The site on this bacterial anti-sigma factor antagonist posed a mixed chemical problem. Isoleucines on its strands lay beside a loop containing proline and glycine, where much of the available surface was backbone. A nanobody had to cover the nonpolar patches while accommodating polar groups that are costly to remove from water. Every structure and binding effect described here was computed, and none was measured.

Target sequence: MNIDIENLDGIIIAHLRAEALDASNAKEFKTKAAALIIPGTTLIFNLGSLQFVDSSGLGALLSCLRQLNASGGALKLCGLVKPVRALFELVRMHRVFEIFNTQEEAIRSYRKDVVTLVD

Starting nanobody sequence: DVQLVESGGGLVQAGGSLRLSCAASGFTSDTIVMYWGRQAPGKGREWVSGIRVHDGKPYYASSVKGRFTISRDNAKNTLYLQMNNLKPEDTALYYCATAVIRRGRTSELTEYWGQGTQVTVSS

Backbone model:
């Protein structure tokens, strides 16, 4: 499983290049994602390639959220395709994660605080 | 190449204060965080306080919140840690650290560490 990384002015955008996040790869995902979790990291997972996620995959995403929150960081999600978004809403993951339709919307959500401070 | 040089450590009595400085060079647009960590004798490294690059907001470990204050002077590329109400358990080597994601087709996260400055709090 490949995770491609972008740095945009201190915001890390991680692109999960897998079509599934499930029991077969959740452990590998957690290991690779843990390398991105440095204290204070501001992270977006772009999940636009994901067509399927199971309870193991959701658990792996929750583990990342816990680690980032505990270390002064933040995690937001974007790009969920309709079937995956419907699953997230069914199991109420939209109450746990900040989820955006597009990567640009997720980026803007982090930048709102900076723009407010300038004025 | 990021270089980090800490100073301001020393011996202080419990309840006292110290101000640590970290002079940094080689900062780039690739930097994502700057933070202070510490390592007590016989223990692993733990993070203490940092500043997020994207919004400039500070964050603190629960063990130091309310006692330590982090700040940054961008003009001097210097990170400061004001440590008040010091306790013997704050005794450690304090180091400045930064994390960088270099651009390229395959990006990797790299951490840089200073040599550290010793803080010793006597009871």
């Amino acid at each position: 499983m490949n995770i491609d990384i972008e740095n945009l002015d201190g915001i890390i955008i991680a692109h999960l290049r897998a079509e599934a996040l499930d029991a077969s790869n959740a452990k590998e995902f957690k290991t690779k994602a843990a390398a991105l979790i440095i204290p204070g990291t501001t992270l977006i997972f772009n999940l636009g390639s994901l067509q399927f996620v199971d309870s193991s995959g959701l658990g792996a995403l929750l583990s990342c959220l816990r680690q980032l929150n505990a270390s002064g960081g933040a995690l937001k999600l974007c790009g969920l395709v309709k079937p995956v978004r419907a699953l997230f809403e069914l199991v109420r993951m939209h109450r746990v994660f900040e989820i955006f339709n597009t990567q640009e919307e997720a980026i803007r959500s982090y930048r709102k605080d900076v723009v407010t401070l300038v004025d | 190449d990021v270089q980090l040089v800490e100073s301001g450590g020393g011996l202080v009595q419990a309840g006292g204060s110290l101000r640590l400085s970290c002079a940094a060079s080689g900062f780039t647009s690739d930097t994502i965080v700057m933070y202070w960590g510490r390592q007590a004798p016989g223990k692993g490294r733990e993070w203490v306080s940092g500043i997020r690059v994207h919004d400039g907001k500070p964050y603190y470990a629960s063990s130091v919140k309310g006692r330590f204050t982090i700040s940054r002077d961008n003009a001097k590329n210097t990170l400061y840690l004001q440590m008040n109400n010091l306790k013997p358990e704050d005794t450690a080597l304090y180091y400045c650290a930064t994390a960088v994601i270099r651009r390229g087709r395959t990006s990797e996260l790299t951490e840089y560490w200073g040599q550290g400055t010793q803080v010793t709090v006597s009871s």

Each design was made from, and compared with, the best one so far, called the parent. Substitutions were always in the nanobody, whose three binding loops are CDR1, CDR2 and CDR3, and numbering ran sequentially along each chain.

## Design 1: Ile101Pro

Ile101Pro in CDR3 left predicted affinity about the same. Isoleucine had rested against the target's strand residues Ile5, Asn7 and Ile12, whereas proline reached only Asn7. A new contact between binder Leu109 and target Leu36 may have offset the loss. The parent was retained.

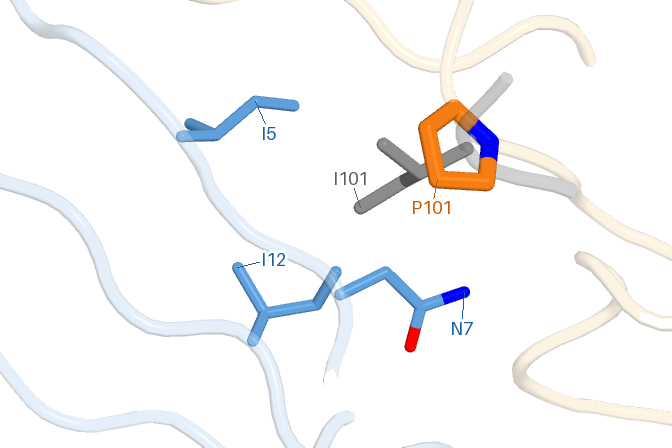
Ile101Pro beside target Ile5, Asn7 and Ile12, with the old side chain gray, the new one orange and target residues blue. These views use one predicted model apiece and draw its polar contacts as dashes; the discussion ignores those that don't recur across predictions.

## Design 2: Tyr59Leu

Tyr59Leu in CDR2 gave a far poorer predicted binder and was dropped. Tyrosine had covered target Pro39, Gly40 and Gly72 and hydrogen-bonded to the Pro39 backbone. The variant could not be placed reliably, but branched leucine plausibly matched this backbone-rich surface less well than a flat ring.

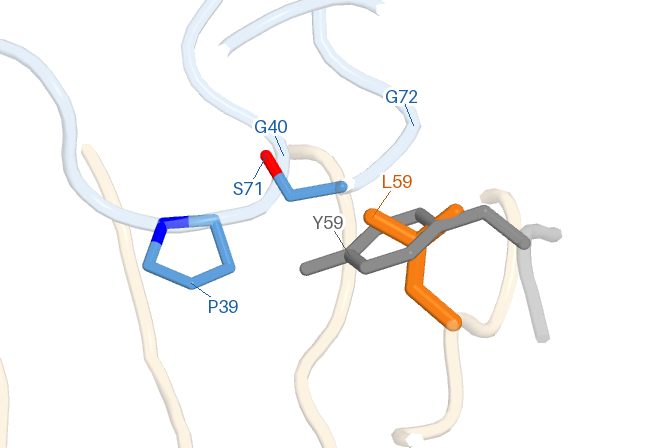
Tyr59Leu with target Pro39, Gly40, Ser71 and Gly72.

## Design 3: Arg52Thr/Asp55Tyr

With Arg52Thr/Asp55Tyr in CDR2, predicted affinity decreased sharply. Binder Arg52 had lain against target Gly40 and hydrogen-bonded to the Gly72 backbone, while Asp55 only grazed target Val114 and Leu117. No dependable complex emerged, and neither substitution could be blamed alone. Both were discarded.

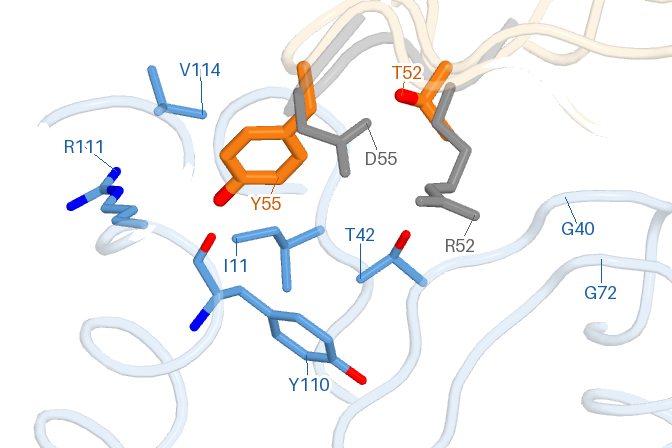
Arg52Thr/Asp55Tyr laid onto the parent's pose, near target Gly40, Gly72 and Val114.

## Design 4: His54Leu

His54Leu in CDR2 made no appreciable difference to predicted binding. Leucine kept histidine's packing against target Ile11, Thr42 and Tyr110, but lost the Gly10 contact and the hydrogen bond to Thr42. That bond may have barely repaid the cost of removing water from its partners. Histidine stayed.

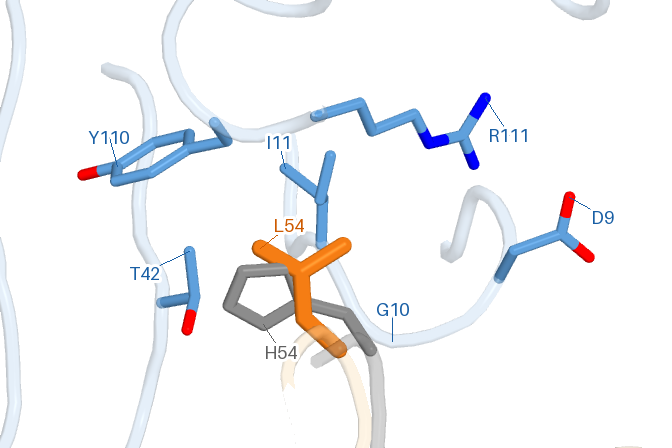
His54Leu among target Gly10, Ile11, Thr42 and Tyr110.

## Design 5: Val33Tyr/Thr110Asp

The modelled interface deteriorated severely with Val33Tyr/Thr110Asp, and the pair was set aside. Val33 in CDR1 had touched target Gly40, whereas Thr110 in CDR3 had no consistent partner. Crowding by the larger tyrosine was a possible cause, but the variant's placement was uncertain and the added charge could also have mattered.

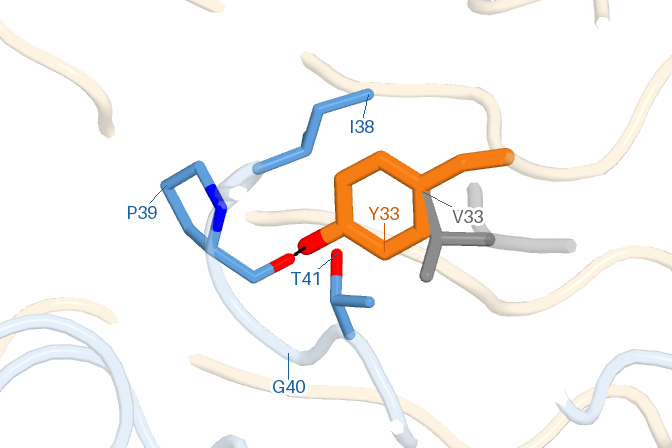
Val33Tyr beside target Ile38, Pro39, Gly40 and Thr41.

## Design 6: Tyr59Phe

Tyr59Phe produced a better predicted binder, which became the parent. The ring still covered target Pro39, Gly40 and Gly72, although the hydrogen bond went with the hydroxyl. Binder Ile32 and Ala99 gained contact with target Ile38, and binder Leu109 with target Leu36, while binder Val33 left target Gly40. Removing the hydroxyl may have let the nanobody settle closer to these nonpolar side chains.

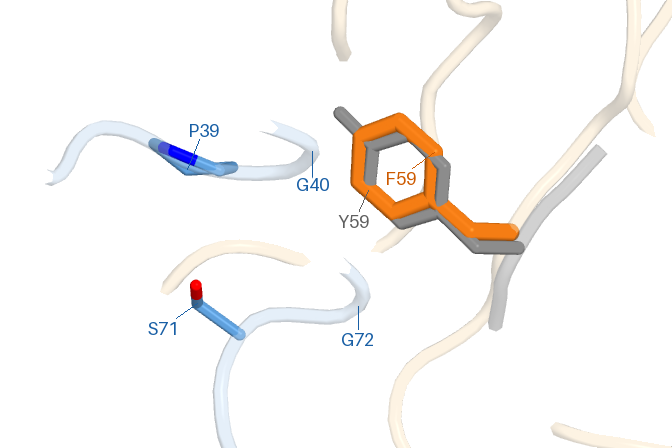
Tyr59Phe against target Pro39, Gly40, Ser71 and Gly72.

## Design 7: Glu108Ala

Predicted affinity held steady with Glu108Ala in CDR3. Both side chains only brushed target Ile5, and a new contact between binder Ile32 and target Asn7 brought no evident benefit. The glutamate therefore seemed to contribute little, and the parent stood.

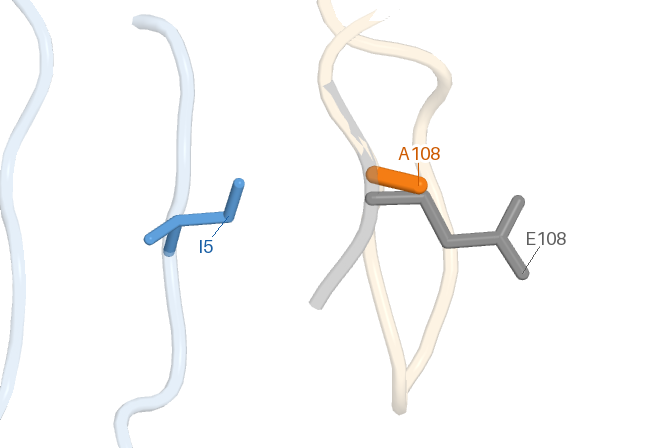
Glu108Ala near target Ile5.

## Design 8: Val53Thr

Val53Thr in CDR2 increased predicted affinity and was carried forward. Valine had made no lasting contact, but threonine rested against Gly10 in a target loop. The two side chains are nearly the same size, so a hydroxyl in place of a methyl may have better suited the exposed backbone there, although no hydrogen bond was seen.

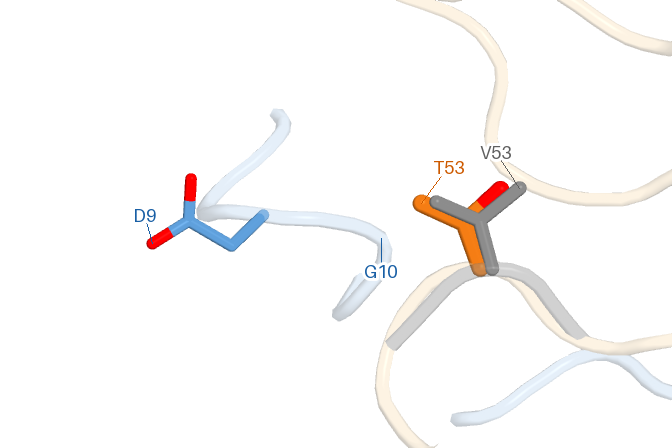
Val53Thr beside target Asp9 and Gly10.

## Design 9: Thr31Ile/Val33Tyr

The CDR1 variant Thr31Ile/Val33Tyr was a much poorer predicted binder and was not kept. In the parent, Thr31 had skimmed target Asn7 and Gly10, and Val33 had leaned on target Ile38. The variant had no convincing binding position. Suspicion fell on the tyrosine shared with design 5, though neither pair isolated it.

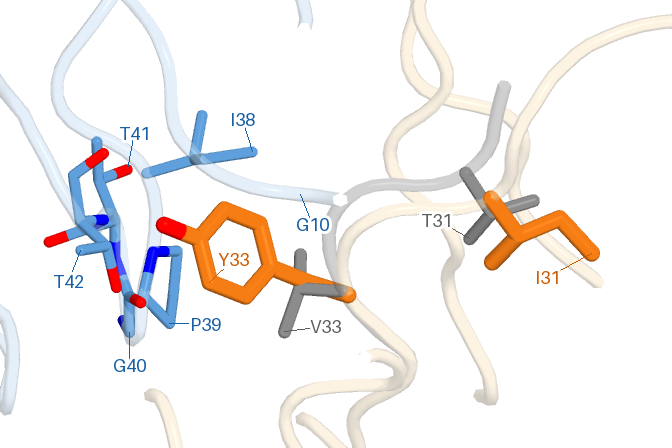
Thr31Ile/Val33Tyr laid onto the parent's pose, near target Gly10, Ile38 and Gly40.

## Design 10: Ile32Tyr

Predicted affinity decreased with Ile32Tyr in CDR1, so isoleucine remained. Tyrosine still touched target Ile12 and Ile38 but exchanged Gly10 for Asn7, and binder Ala99 lost its contact with Ile38. The longer ring probably fitted less neatly between the target's strand and loop, disturbing the neighboring packing.

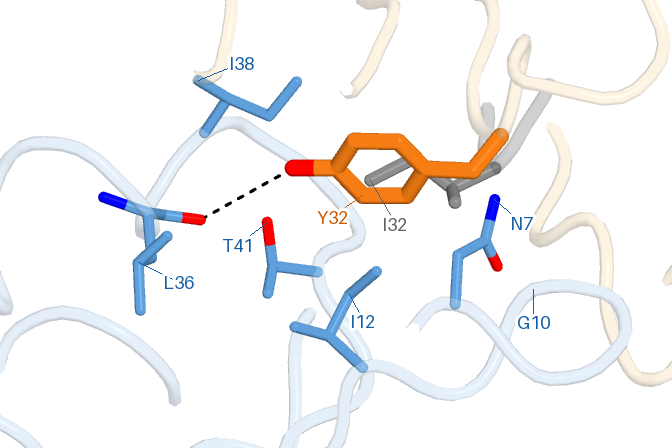
Ile32Tyr among target Asn7, Gly10, Ile12 and Ile38.

## Design 11: Val33Tyr

Val33Tyr alone made the modelled interface deteriorate greatly and was rejected. Valine had sat against target Ile38, while the tyrosine variant yielded no trustworthy arrangement. This substitution was thus sufficient for a loss like those in designs 5 and 9, most likely because the target loop left too little room for a ring.

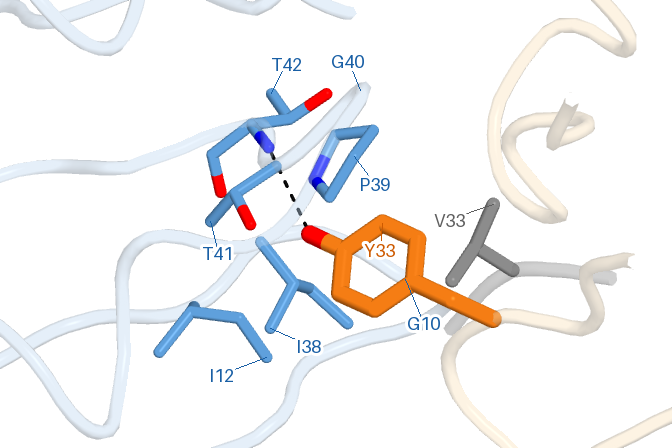
Val33Tyr with target Ile12, Ile38, Pro39 and Gly40.

## Design 12: Ser29Tyr/Ile101Pro

The modelled interface improved with Ser29Tyr/Ile101Pro, and both entered the parent. Position 29 in CDR1 had no stable target contact before or after. In CDR3, proline kept target Asn7 and Ile12 but gave up Ile5, while binder Ala99 and Glu111 lost target Ile38. These contacts did not explain the gain. Proline alone had been neutral in an earlier parent, so neither substitution could take sole credit here.

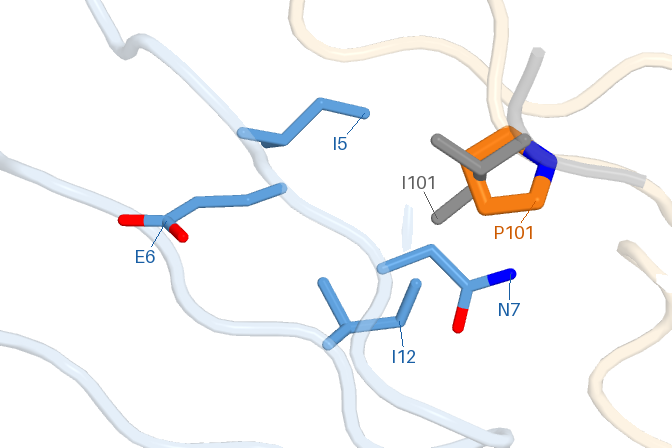
Ile101Pro beside target Ile5, Glu6, Asn7 and Ile12.

## Design 13: Glu108Thr

Glu108Thr increased predicted affinity and was adopted. Like glutamate, threonine only grazed target Ile5 and Leu36, adding a light touch on Ala35. The clearer change was next door, where binder Ser107 gained a hydrogen bond to the backbone of target Ile3 and packed against Ile5. Since alanine had been neutral in an earlier parent, threonine's branched shape may have helped position CDR3, beyond simply removing a charge.

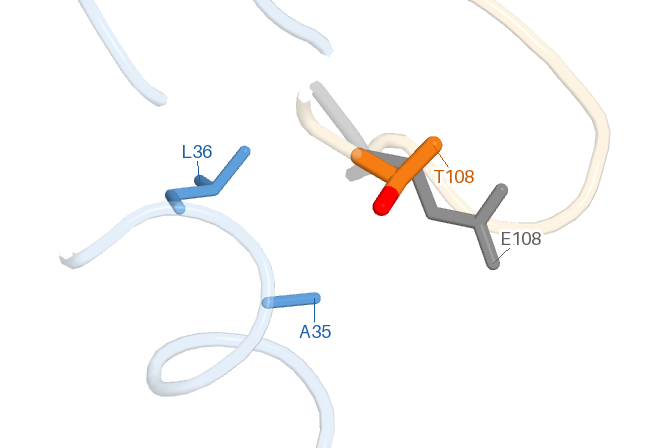
Glu108Thr near target Ala35 and Leu36.

## Design 14: Phe59Tyr

The reversion Phe59Tyr gave a far poorer predicted binder, so phenylalanine stayed. The hydrogen bond to the target's Pro39 backbone returned, but binder Ile32 and Val33 left target Ile38 for Thr41 and Gly40, respectively. Binder Ser107 also lost its bond to target Ile3, although binder Leu109 gained target Ile12. Together with design 6, this suggested that satisfying the hydroxyl cost better contacts elsewhere.

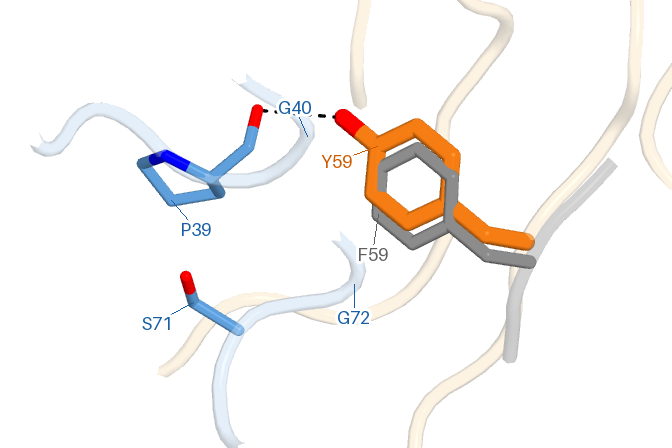
Phe59Tyr against target Pro39, Gly40, Ser71 and Gly72.

## Design 15: Leu109Val

Leu109Val in CDR3 was an equivalent predicted binder and did not replace the parent. Valine preserved the packing against target Leu36 and Ile38, as well as a hydrogen bond to Ala35 that involved only backbone atoms. Target Ile38 gained binder Ala99 as a partner and lost Val33. Either aliphatic side chain appeared adequate.

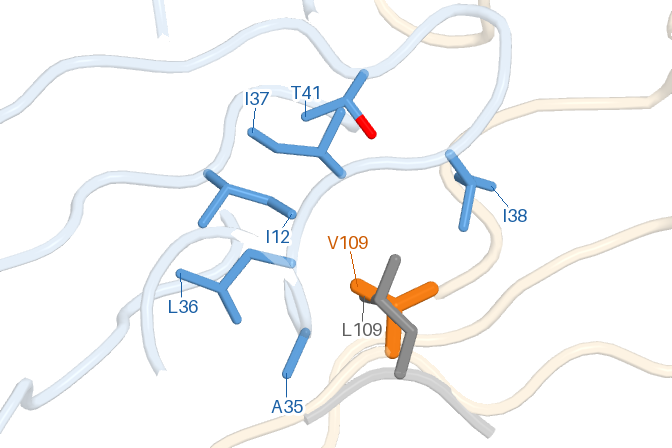
Leu109Val beside target Ala35, Leu36 and Ile38.

## Design 16: Val33Tyr

In the updated parent, Val33Tyr decreased predicted affinity steeply. Valine had still been in contact with target Ile38, and again the variant could not be positioned with confidence. The intervening substitutions had apparently made no extra room, and valine was kept.

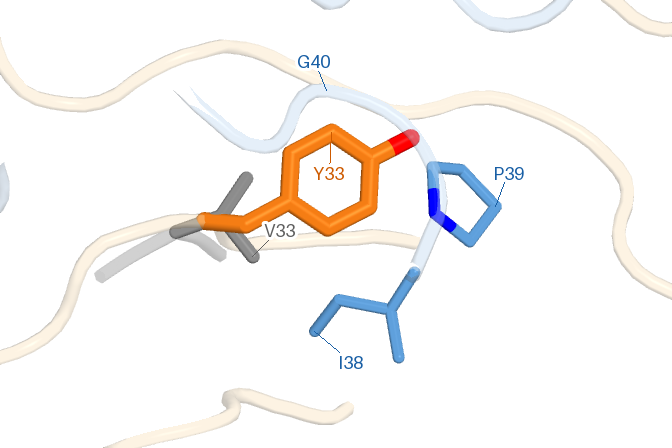
Val33Tyr next to target Ile38, Pro39 and Gly40.

## Design 17: Arg52Thr

Arg52Thr left predicted affinity essentially unchanged and was not carried forward. Threonine still touched target Gly40 but lost arginine's hydrogen bond to Gly72. Meanwhile Trp47 in the binder's framework gained one to the backbone of target Ala70, perhaps compensating. This pointed to Asp55Tyr, or the combination, as the trouble in design 3, although the parents differed.

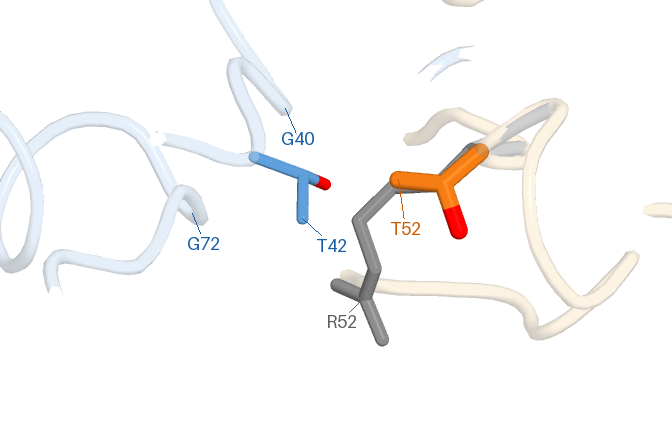
Arg52Thr with target Gly40, Thr42 and Gly72.

## What the predictions favored

Design 13 was the best overall and a far better predicted binder than the start. It carried Ser29Tyr/Val53Thr/Tyr59Phe/Ile101Pro/Glu108Thr, and its interface was modelled with confidence.

Final sequence: DVQLVESGGGLVQAGGSLRLSCAASGFTYDTIVMYWGRQAPGKGREWVSGIRTHDGKPFYASSVKGRFTISRDNAKNTLYLQMNNLKPEDTALYYCATAVPRRGRTSTLTEYWGQGTQVTVSS

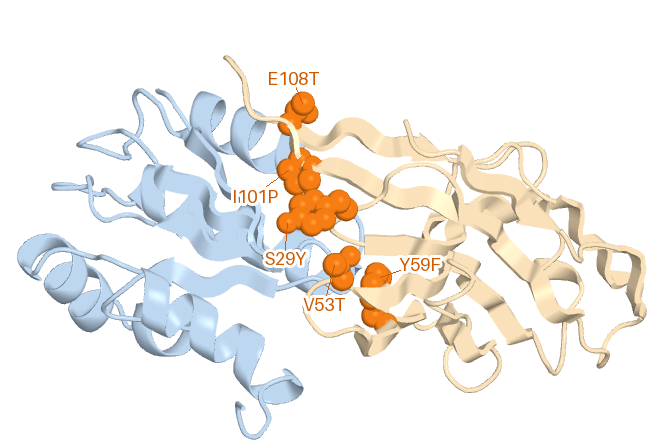
The final complex, with the target pale blue, the binder pale orange and side chains that differ from the start as orange spheres.

The predictions favored compact nonpolar side chains around target Ile38: isoleucine at binder position 32, valine at 33, and leucine or valine at 109. Over target Pro39, Gly40 and Gly72, they preferred a ring without a hydroxyl, Phe59, with binder Tyr35 and Trp47 also touching Pro39. Threonine suited binder positions 53 and 108, while binder Ser107 and Leu109 tied CDR3 to the target backbone. Binder Tyr29 and Pro101 were supported only as a pair, and positions 52 and 54 tolerated replacements that kept most packing but lost a hydrogen bond.

The choices to avoid were tyrosine at binder position 32, and especially tyrosine at 33 and leucine or tyrosine at 59. In these models, a close fit around the target's Ile38 loop appeared to be worth more than an extra hydrogen bond to it.